Biochemist: What is the target, and what do we start from?

Structural biologist: It is a DinB family protein from Cytophagales, possibly a single domain of it. The site is a mostly helical surface with adjoining loops, and the binder is an antibody Fv.

Biochemist: The target sequence is: MNPLEGIIKTLTDTYQGKPWHGPSVKQVLSQITPEMANHRIGTGHSIIELVLHMVAWRNFVIHKLQGDEAFDVSEADNFPPSTTWQTALEELEKNQAALLGALRAWDMEKLENPVPPRNYSYYKLLHGIVHHDLYHLGQIVMITKQF

The starting Fv is: VH: DVQLQESGPSLVKPSQTLSLTCSVTGDSIKSKAWSWIRKFPGNRLEYMGYVAKDGYSEYNPSLKSRISITRDTSKNQYYLDLNSVTTEDTATYYCANYNFDYWGQGTLVTVSA VL: DIVLTQSPATLSVTPGNSVSLSCRASQSSRYSVHWYQQKSHESPRLLIKFNKTRVSGIPSRFSGSGSGTDFTLSINSVETEDFGMYFCQQGDVSERTFGGGTKLEIK

Modelled complex:
């Protein structure tokens, strides 16, 4: 299995499969009601805001895979304005399909290239976007435990 | 410089399979993705699909039942097969890389009895 | 599916004047718009990628702008070599679509 195939498999398993760590992103999100999704702990973000934040950074990855060297996530787009829970779920699902498509079409010889204009490699970015999902899924699970 | 060149028949009969070849020079096709696009009479462009590494392909849903895009890395070529053509498939066919910054010259294919 | 509507269908201009070509998406998306020029008997040529990034070798009189659903290609001081078809394109993978084109012709 080449490194890119490994990243694609890990991203797929983490999102909707059987990842080593426990429940997948979709499994966790499927148990969340709209009321839970709007809840926040203290000054923290709601589950909806965390999902939209995950989508924003997954979109950053898509742009970089497509060669958009100037694209960045603005301060306003880092935590986008809240929507309905259903809309957030639909955006994440569309984003997952697009991210996998971008990875499958991407030139894997570029894995060790720096991500313009950042100073880290695509290898770090692509593993990092999986880690970023899990980081925020942990926050989401903690919010659900308030119920 | 990357160059793409389409080749194949200029006339195909209805119900037959349209088969085209794209020859790529100046780069290897092995690790990259490569596309087919067509331009109908009246200047409408339609994206047809791509082939990528390990032969992975995805197609425009409107064509999915009758299109195949394949490759031969030993010849540095990739191919379009469009089955069961009708006169509505008359178009200029272009090969291009995935991001459409390199295009072939295009080849007109007429579907006529 | 996102439909790209280009307007006007034909734009007649005297060389030296400036023009703007419109591309409107049927809904907002994460996709950027890319612009292509196709002169008679030539292949399409990429002019602008990612809404506003001019491709190397494209004259500075070409510029792109827009976001959301409304995108514009601007040509400042049109030259005789600029006449031809202009297409916008949006999407990736299976959702890649082209607009219907704008013909830029001499007035």
């Amino acid at each position: 299995m080449n490194p890119l195939e490994g990243i694609i498999k890990t991203l797929t398993d983490t999102y909707q499969g059987k990842p080593w760590h426990g429940p997948s992103v979709k499994q966790v999100l499927s148990q969340i009601t709209p009321e839970m999704a709007n809840h926040r702990i203290g000054t923290g973000h709601s589950i909806i805001e965390l999902v939209l934040h995950m989508v924003a950074w997954r979109n950053f990855v898509i742009h970089k895979l497509q060669g958009d060297e100037a694209f960045d996530v603005s301060e306003a787009d880092n935590f986008p304005p809240s929507t309905t829970w259903q809309t957030a779920l639909e955006e994440l699902e569309k984003n997952q399909a697009a991210l996998l498509g971008a990875l499958r079409a991407w030139d894997m010889e570029k894995l060790e290239n720096p991500v313009p204009p950042r100073n880290y490699s695509y290898y770090k970015l692509l593993h990092g976007i999986v880690h970023h999902d899990l980081y925020h899924l942990g926050q989401i699970v903690m919010i659900t435990k308030q119920f | 410089d990357v160059q793409l060149q389409e080749s194949g028949p200029s006339l195909v009969k209805p119900s037959q399979t349209l088969s085209l070849t794209c020859s790529v020079t100046g780069d290897s096709i092995k690790s990259k993705a490569w596309s087919w696009i067509r331009k109908f009479p009246g200047n409408r462009l339609e994206y047809m699909g791509y082939v990528a590494k390990d032969g992975y392909s995805e197609y425009n849903p409107s064509l999915k039942s009758r299109i195949s895009i394949t490759r031969d890395t030993s010849k540095n070529q990739y191919y379009l097969d469009l089955n069961s053509v009708t006169t509505e498939d008359t178009a200029t066919y272009y090969c291009a890389n995935y991001n459409f910054d390199y295009w072939g010259q295009g080849t007109l294919v007429t579907v006529s009895a | 599916d996102i439909v790209l509507t280009q307007s006007p269908a034909t734009l007649s201009v005297t060389p030296g004047n400036s023009v703007s070509l419109s591309c409107r998406a049927s809904q907002s998306s994460r996709y950027s718009v890319h612009w292509y020029q196709q002169k008679s008997h030539e292949s399409p040529r990429l002019l602008i990628k990612f809404n506003k990034t001019r491709v190397s070798g494209i004259p500075s009189r070409f510029s792109g702008s827009g976001s959301g659903t409304d995108f514009t290609l601007s040509i400042n001081s049109v030259e005789t070599e600029d006449f031809g078809m202009y297409f916008c394109q949006q999407g990736d993978v299976s959702e890649r679509t082209f607009g219907g084109g704008t013909k830029l012709e001499i007035k």

How should I read what follows?

Structural biologist: All structures and outcomes here are computed, and none comes from an experiment. H: and L: mark the antibody's heavy and light chains, each numbered sequentially, and target residues have no prefix. Each change is made on the incumbent, the best design so far, and compared with it.

Biochemist: The first trial is L:F50Y. In CDR-L2, L:Phe50 rests against Gln66, Gly67 and Asp68. What does adding a hydroxyl do?

Structural biologist: The modelled interaction gets weaker, and the tyrosine cannot be placed reliably. Perhaps this helix end offers no partner to repay burying a polar group.

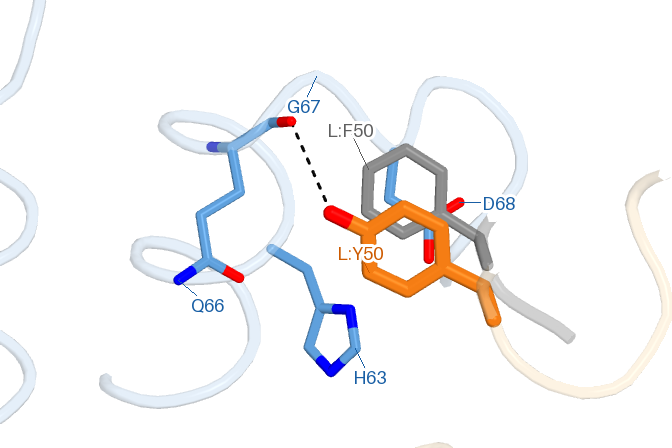
L:F50Y near His63, Gln66, Gly67 and Asp68, with the old side chain gray, the new one orange and target residues blue. Throughout, dashed lines are the polar contacts of just the one model drawn; the description keeps to bonds found in a majority of the models.

Biochemist: What about H:Y98L? H:Tyr98, in CDR-H3, lies against Ala105.

Structural biologist: Predicted affinity is lower. There is no trustworthy pose to inspect, but a branched leucine may fit awkwardly where the flat ring lies.

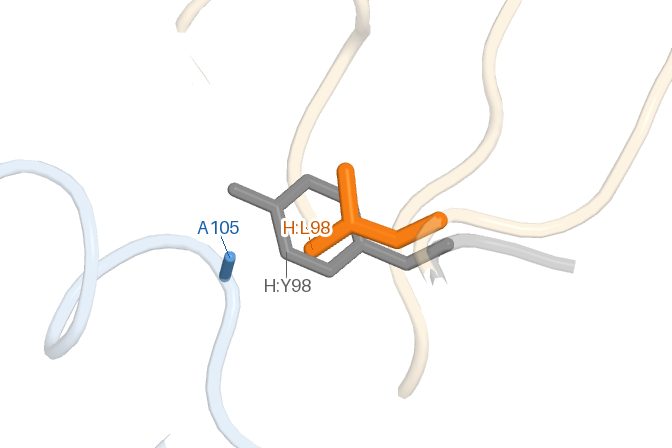
H:Y98L beside the target's Ala105.

Biochemist: In CDR-H2, H:Tyr56 leans on Arg104. How does H:Y56E fare?

Structural biologist: It is predicted to be damaging, and the binding geometry becomes uncertain. Glutamate could in principle pair with arginine, but I suspect the ring's broad contact is worth more here.

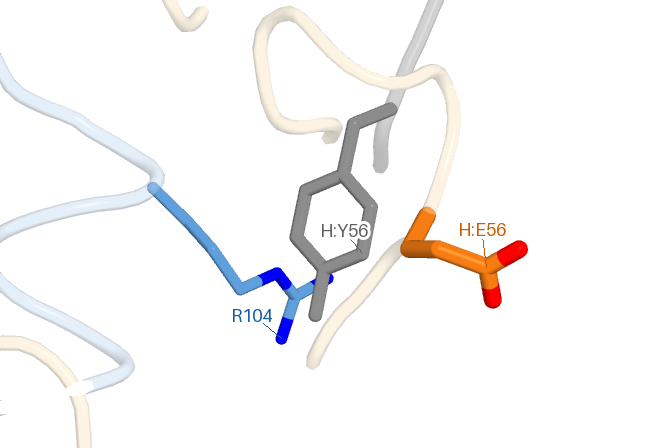
H:Y56E beside the target's Arg104.

Biochemist: L:F50N returns to the phenylalanine covering Gln66, Gly67 and Asp68. What happens with a small amide?

Structural biologist: Computed binding goes down, with no dependable pose. Tyrosine and asparagine both add polarity, so this spot seems to prefer a nonpolar ring. We still have the starting design.

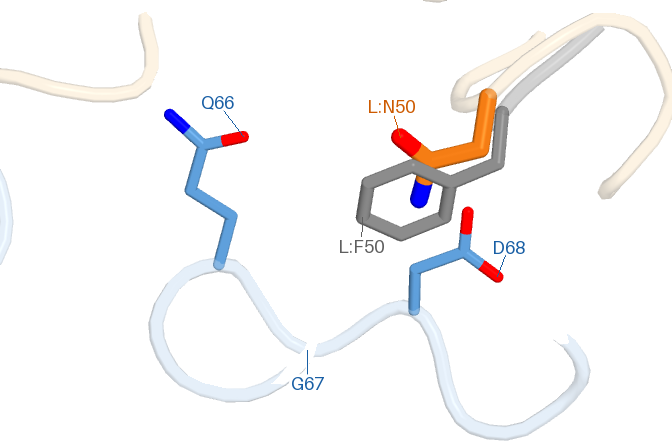
L:F50N facing Gln66, Gly67 and Asp68.

Biochemist: H:Lys53, in CDR-H2, hydrogen-bonds to the backbone of Arg104 and Trp106. What comes of H:K53Y?

Structural biologist: The modelled interaction gets stronger, making this the incumbent. The tyrosine nestles against Leu4, Glu5, Ile8 and Arg104. H:Asp54 exchanges its unfavorable proximity to Glu5 for a salt bridge with Arg104, and H:Ser31 meets Met108. The ring probably suits this partly hydrophobic patch, and the improved charge pairing may contribute.

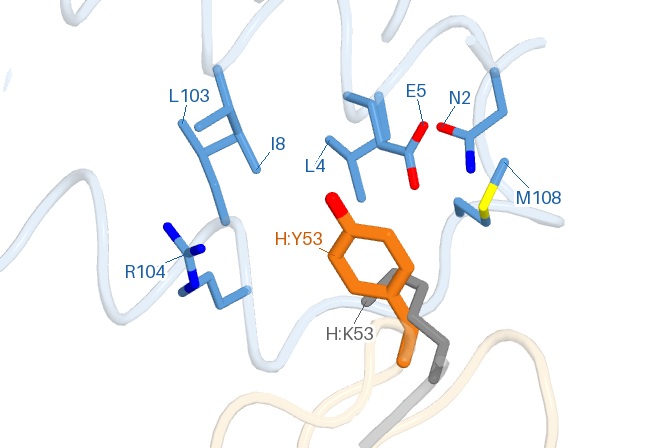
H:K53Y among Asn2, Leu4, Glu5, Ile8, Leu103, Arg104 and Met108.

Biochemist: L:Asp92, in CDR-L3, began with a hydrogen bond to Gln66 but only grazes it in the incumbent. What about L:D92N?

Structural biologist: That is predicted to be deleterious. The asparagine just brushes Gln66 and Ala98, and such faint contacts don't explain the loss.

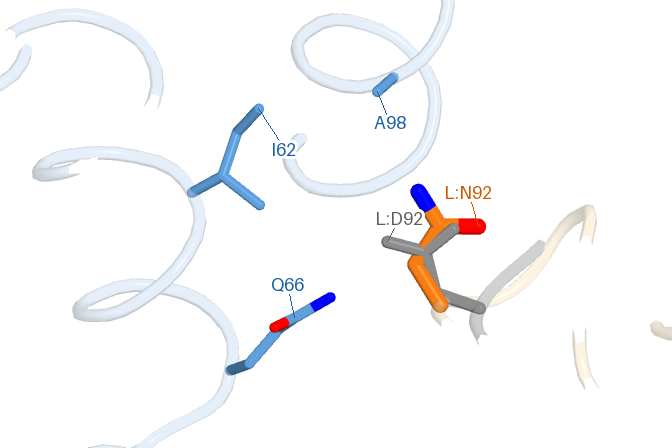
L:D92N near Ile62, Gln66 and Ala98.

Biochemist: H:Y53G removes the side chain lying on Leu4, Glu5, Ile8 and Arg104. What is the result?

Structural biologist: Predicted affinity is much lower, and the model settles on no reliable arrangement. This supports the idea that the ring is an anchor, although glycine may also loosen the loop.

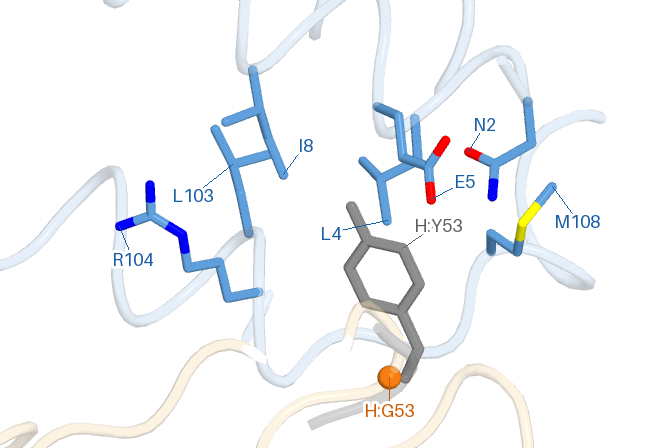
H:Y53G among Asn2, Leu4, Glu5, Ile8, Leu103, Arg104 and Met108.

Biochemist: In CDR-H1, H:Ser31 touches Met108 and Glu109 and hydrogen-bonds to the latter. How does H:S31V do?

Structural biologist: Computed binding goes down sharply, leaving the pose in doubt. Valine cannot make that side-chain hydrogen bond, and it probably crowds a carboxylate with nonpolar bulk.

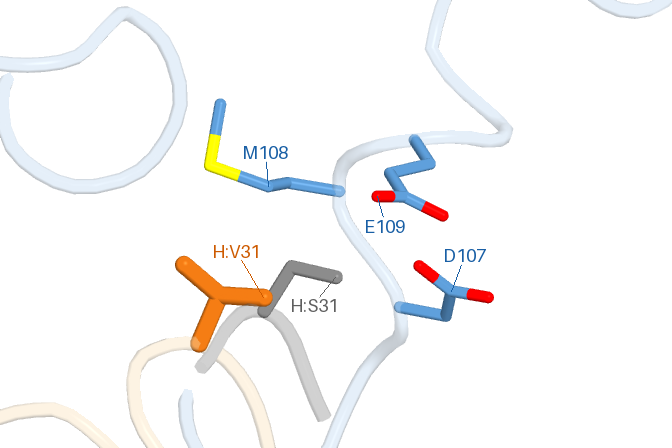
H:S31V near Asp107, Met108 and Glu109.

Biochemist: Next is H:Y98G, at the tyrosine against Ala105.

Structural biologist: The modelled interaction gets far weaker, without a credible pose. Lost contact or a more flexible CDR-H3 could be responsible, and this trial cannot separate them.

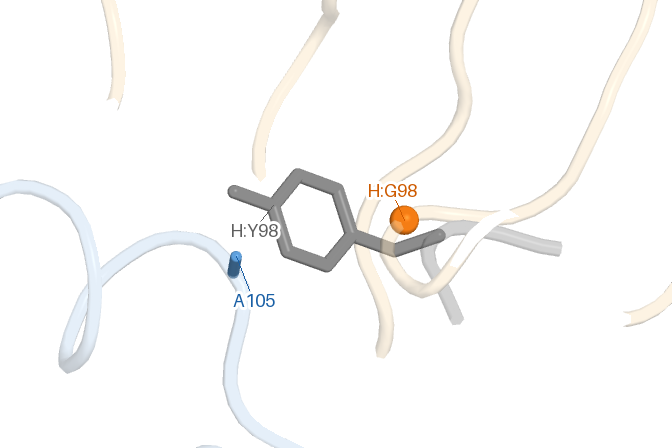
H:Y98G beside the target's Ala105.

Biochemist: And H:Y98A, with a methyl replacing that same tyrosine side chain on Ala105?

Structural biologist: It is predicted to be neutral, so the incumbent keeps its tyrosine. The alanine makes only glancing contact with Ala105, while L:Val93 now reaches that residue, perhaps compensating. The ring therefore looks dispensable, which points to flexibility as glycine's problem and shape as leucine's.

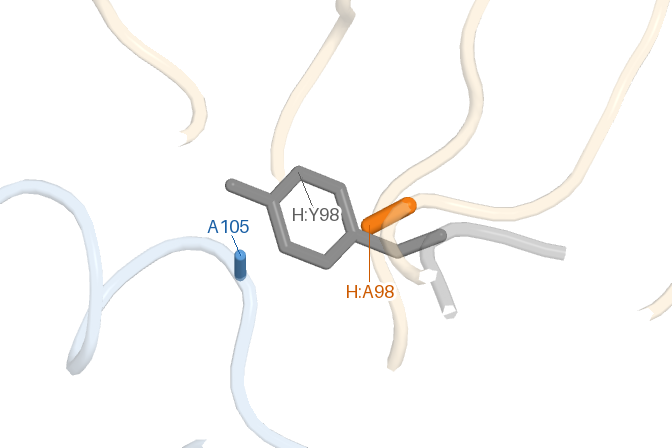
H:Y98A beside the target's Ala105.

Biochemist: L:Val93, in CDR-L3, sits against Gly101 in the incumbent. What does L:V93P do?

Structural biologist: Predicted affinity is higher, and the change is carried forward. The proline presses on Ile62 and Ala98. In CDR-L1, L:Tyr31 gains contact with Ile62, and L:Arg30 gains a backbone hydrogen bond to His63 and a salt bridge with Glu91, though H:Ser31 loses Met108. Proline may stiffen the loop while presenting a compact nonpolar face to the helices.

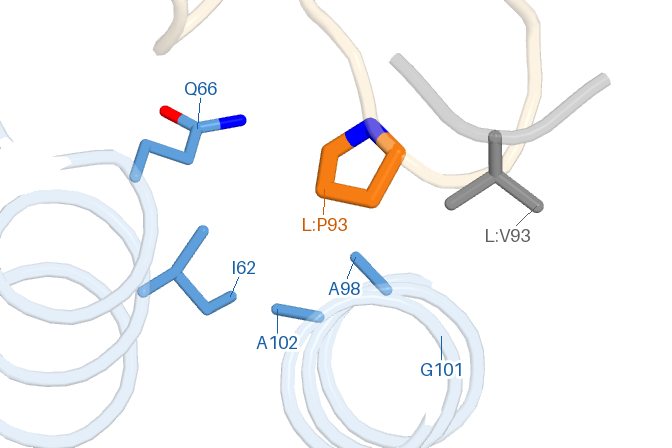
L:V93P near Ile62, Gln66, Ala98, Gly101 and Ala102.

Biochemist: In the same loop, L:Gly91 makes a backbone hydrogen bond to Gln66. What about L:G91N?

Structural biologist: It is predicted to be advantageous and joins the incumbent. The bond to Gln66 persists, and over on the heavy chain H:Ser31 gains one to Asp107. The local contacts don't explain the gain, though asparagine might steady the loop.

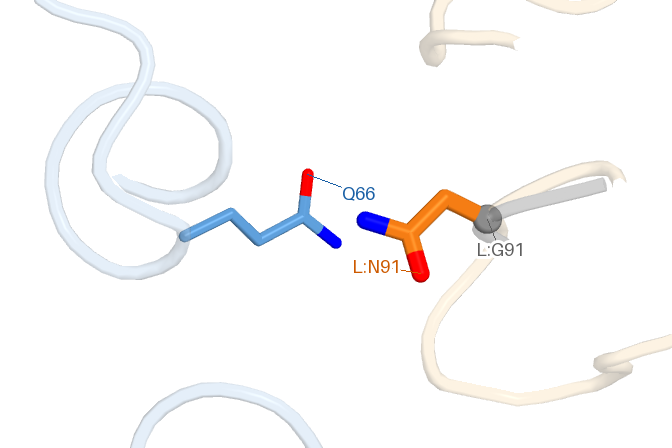
L:G91N beside the target's Gln66.

Biochemist: L:Ser32, in CDR-L1, lightly touches His63 and Asp68. How does L:S32G turn out?

Structural biologist: Computed binding goes up, so the glycine stays. It has no persistent contact with the target, and L:Arg30 comes near the similarly charged Lys94, which should not help. The contacts offer no explanation; possibly the neighboring residues have more room to settle.

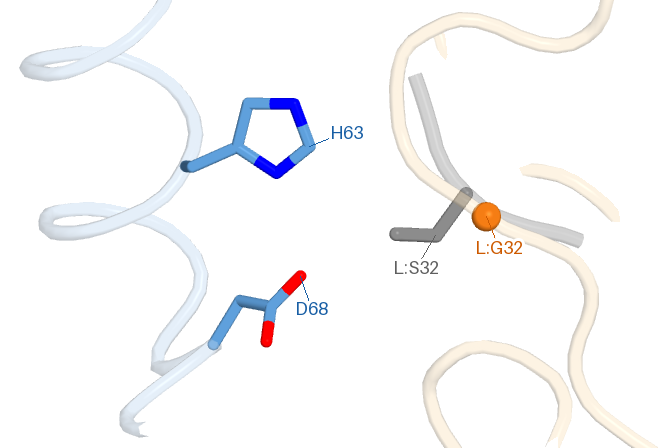
L:S32G near His63 and Asp68.

Biochemist: On the heavy chain, H:Lys32 of CDR-H1 lies against Asp107 and forms a salt bridge with it. What follows from H:K32G?

Structural biologist: The modelled interaction gets weaker, and the lysine is retained. Glycine only skims Arg104 and Ala105. H:Tyr98 picks up Gly101, but H:Tyr53 loses Leu4, L:Tyr31 loses His63, and L:Asn91 loses its bond to Gln66. Losses on both chains suggest that the salt bridge helps orient the whole Fv.

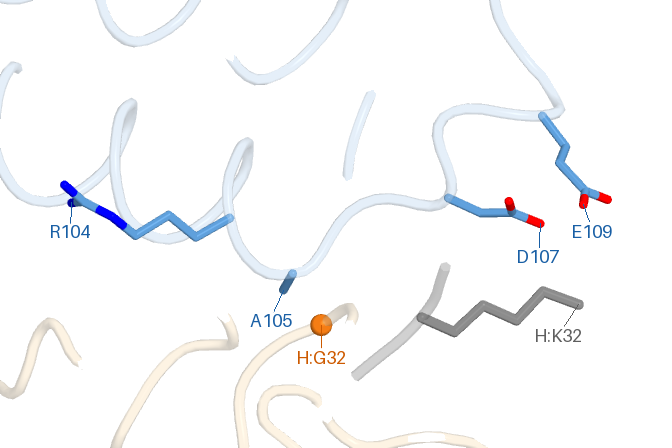
H:K32G near Arg104, Ala105, Asp107 and Glu109.

Biochemist: L:Tyr31 hydrogen-bonds to Asn59 and spreads across Asn59, Ile62 and His63. What is the effect of L:Y31N?

Structural biologist: It is predicted to be strongly deleterious. The asparagine bonds to Gln66 instead, while L:Asn91 loses its own bond there and L:Pro93 loses Ile62. L:Arg30 moves away from Lys94, evidently too little compensation. A small amide probably cannot replace a ring that both covers the helix and supplies a hydrogen bond.

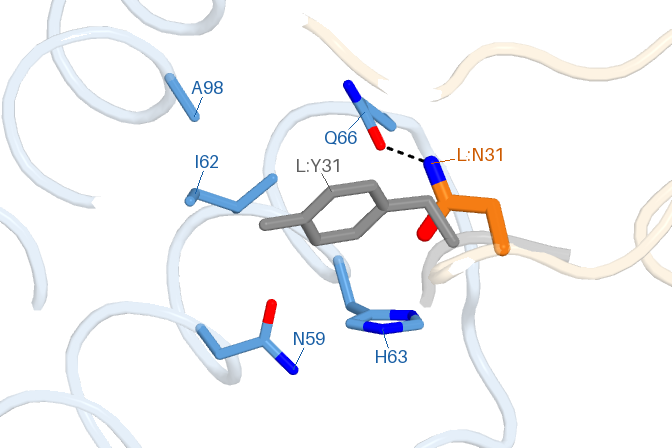
L:Y31N near Asn59, Ile62, His63, Gln66 and Ala98.

Biochemist: Which design is best overall?

Structural biologist: The one carrying H:K53Y/L:S32G/L:G91N/L:V93P. Its predicted affinity is much higher than that of the starting Fv, and its interface is modelled with confidence.

Its sequence is: VH: DVQLQESGPSLVKPSQTLSLTCSVTGDSIKSKAWSWIRKFPGNRLEYMGYVAYDGYSEYNPSLKSRISITRDTSKNQYYLDLNSVTTEDTATYYCANYNFDYWGQGTLVTVSA VL: DIVLTQSPATLSVTPGNSVSLSCRASQSSRYGVHWYQQKSHESPRLLIKFNKTRVSGIPSRFSGSGSGTDFTLSINSVETEDFGMYFCQQNDPSERTFGGGTKLEIK

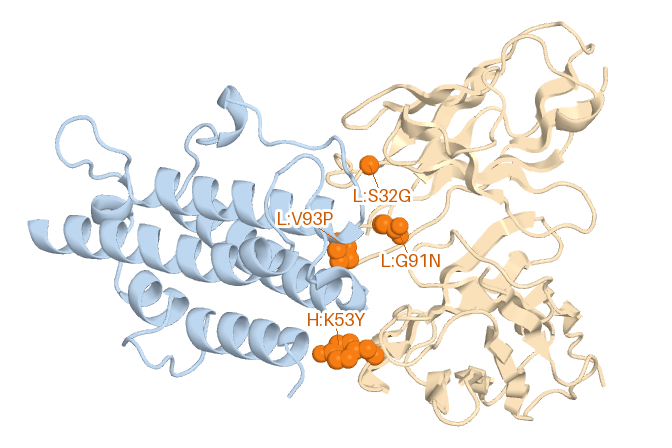
The final complex, with the target pale blue, the binder pale orange and side chains that differ from the start as orange spheres.

Biochemist: So what does this target want from a binder?

Structural biologist: The predictions favor aromatic side chains at several points: H:Tyr53 on Leu4, Glu5 and Arg104, H:Tyr56 on Arg104, L:Tyr31 across Asn59, Ile62 and His63, and L:Phe50 over Gln66 to Asp68. They also favor compact, rigid L:Pro93 against Ile62, Ala98, Gly101 and Ala102, along with L:Asn91 and L:Gly32, whose benefits are harder to explain.

Around these, the model pairs H:Lys32 with Asp107, H:Asp54 with Arg104 and L:Arg30 with Glu91, although only the first pair is probed by a change. Small, polar H:Ser31 suits the surface at Glu109.

Biochemist: And what should a design avoid?

Structural biologist: The predictions argue against trading those rings for small or polar residues, or even adding a hydroxyl to L:Phe50. They also disfavor valine in place of H:Ser31, asparagine in place of L:Asp92 and glycine in place of H:Lys32. Opposite Ala105, H:Tyr98 can give way to alanine, but leucine and especially glycine are predicted to weaken binding.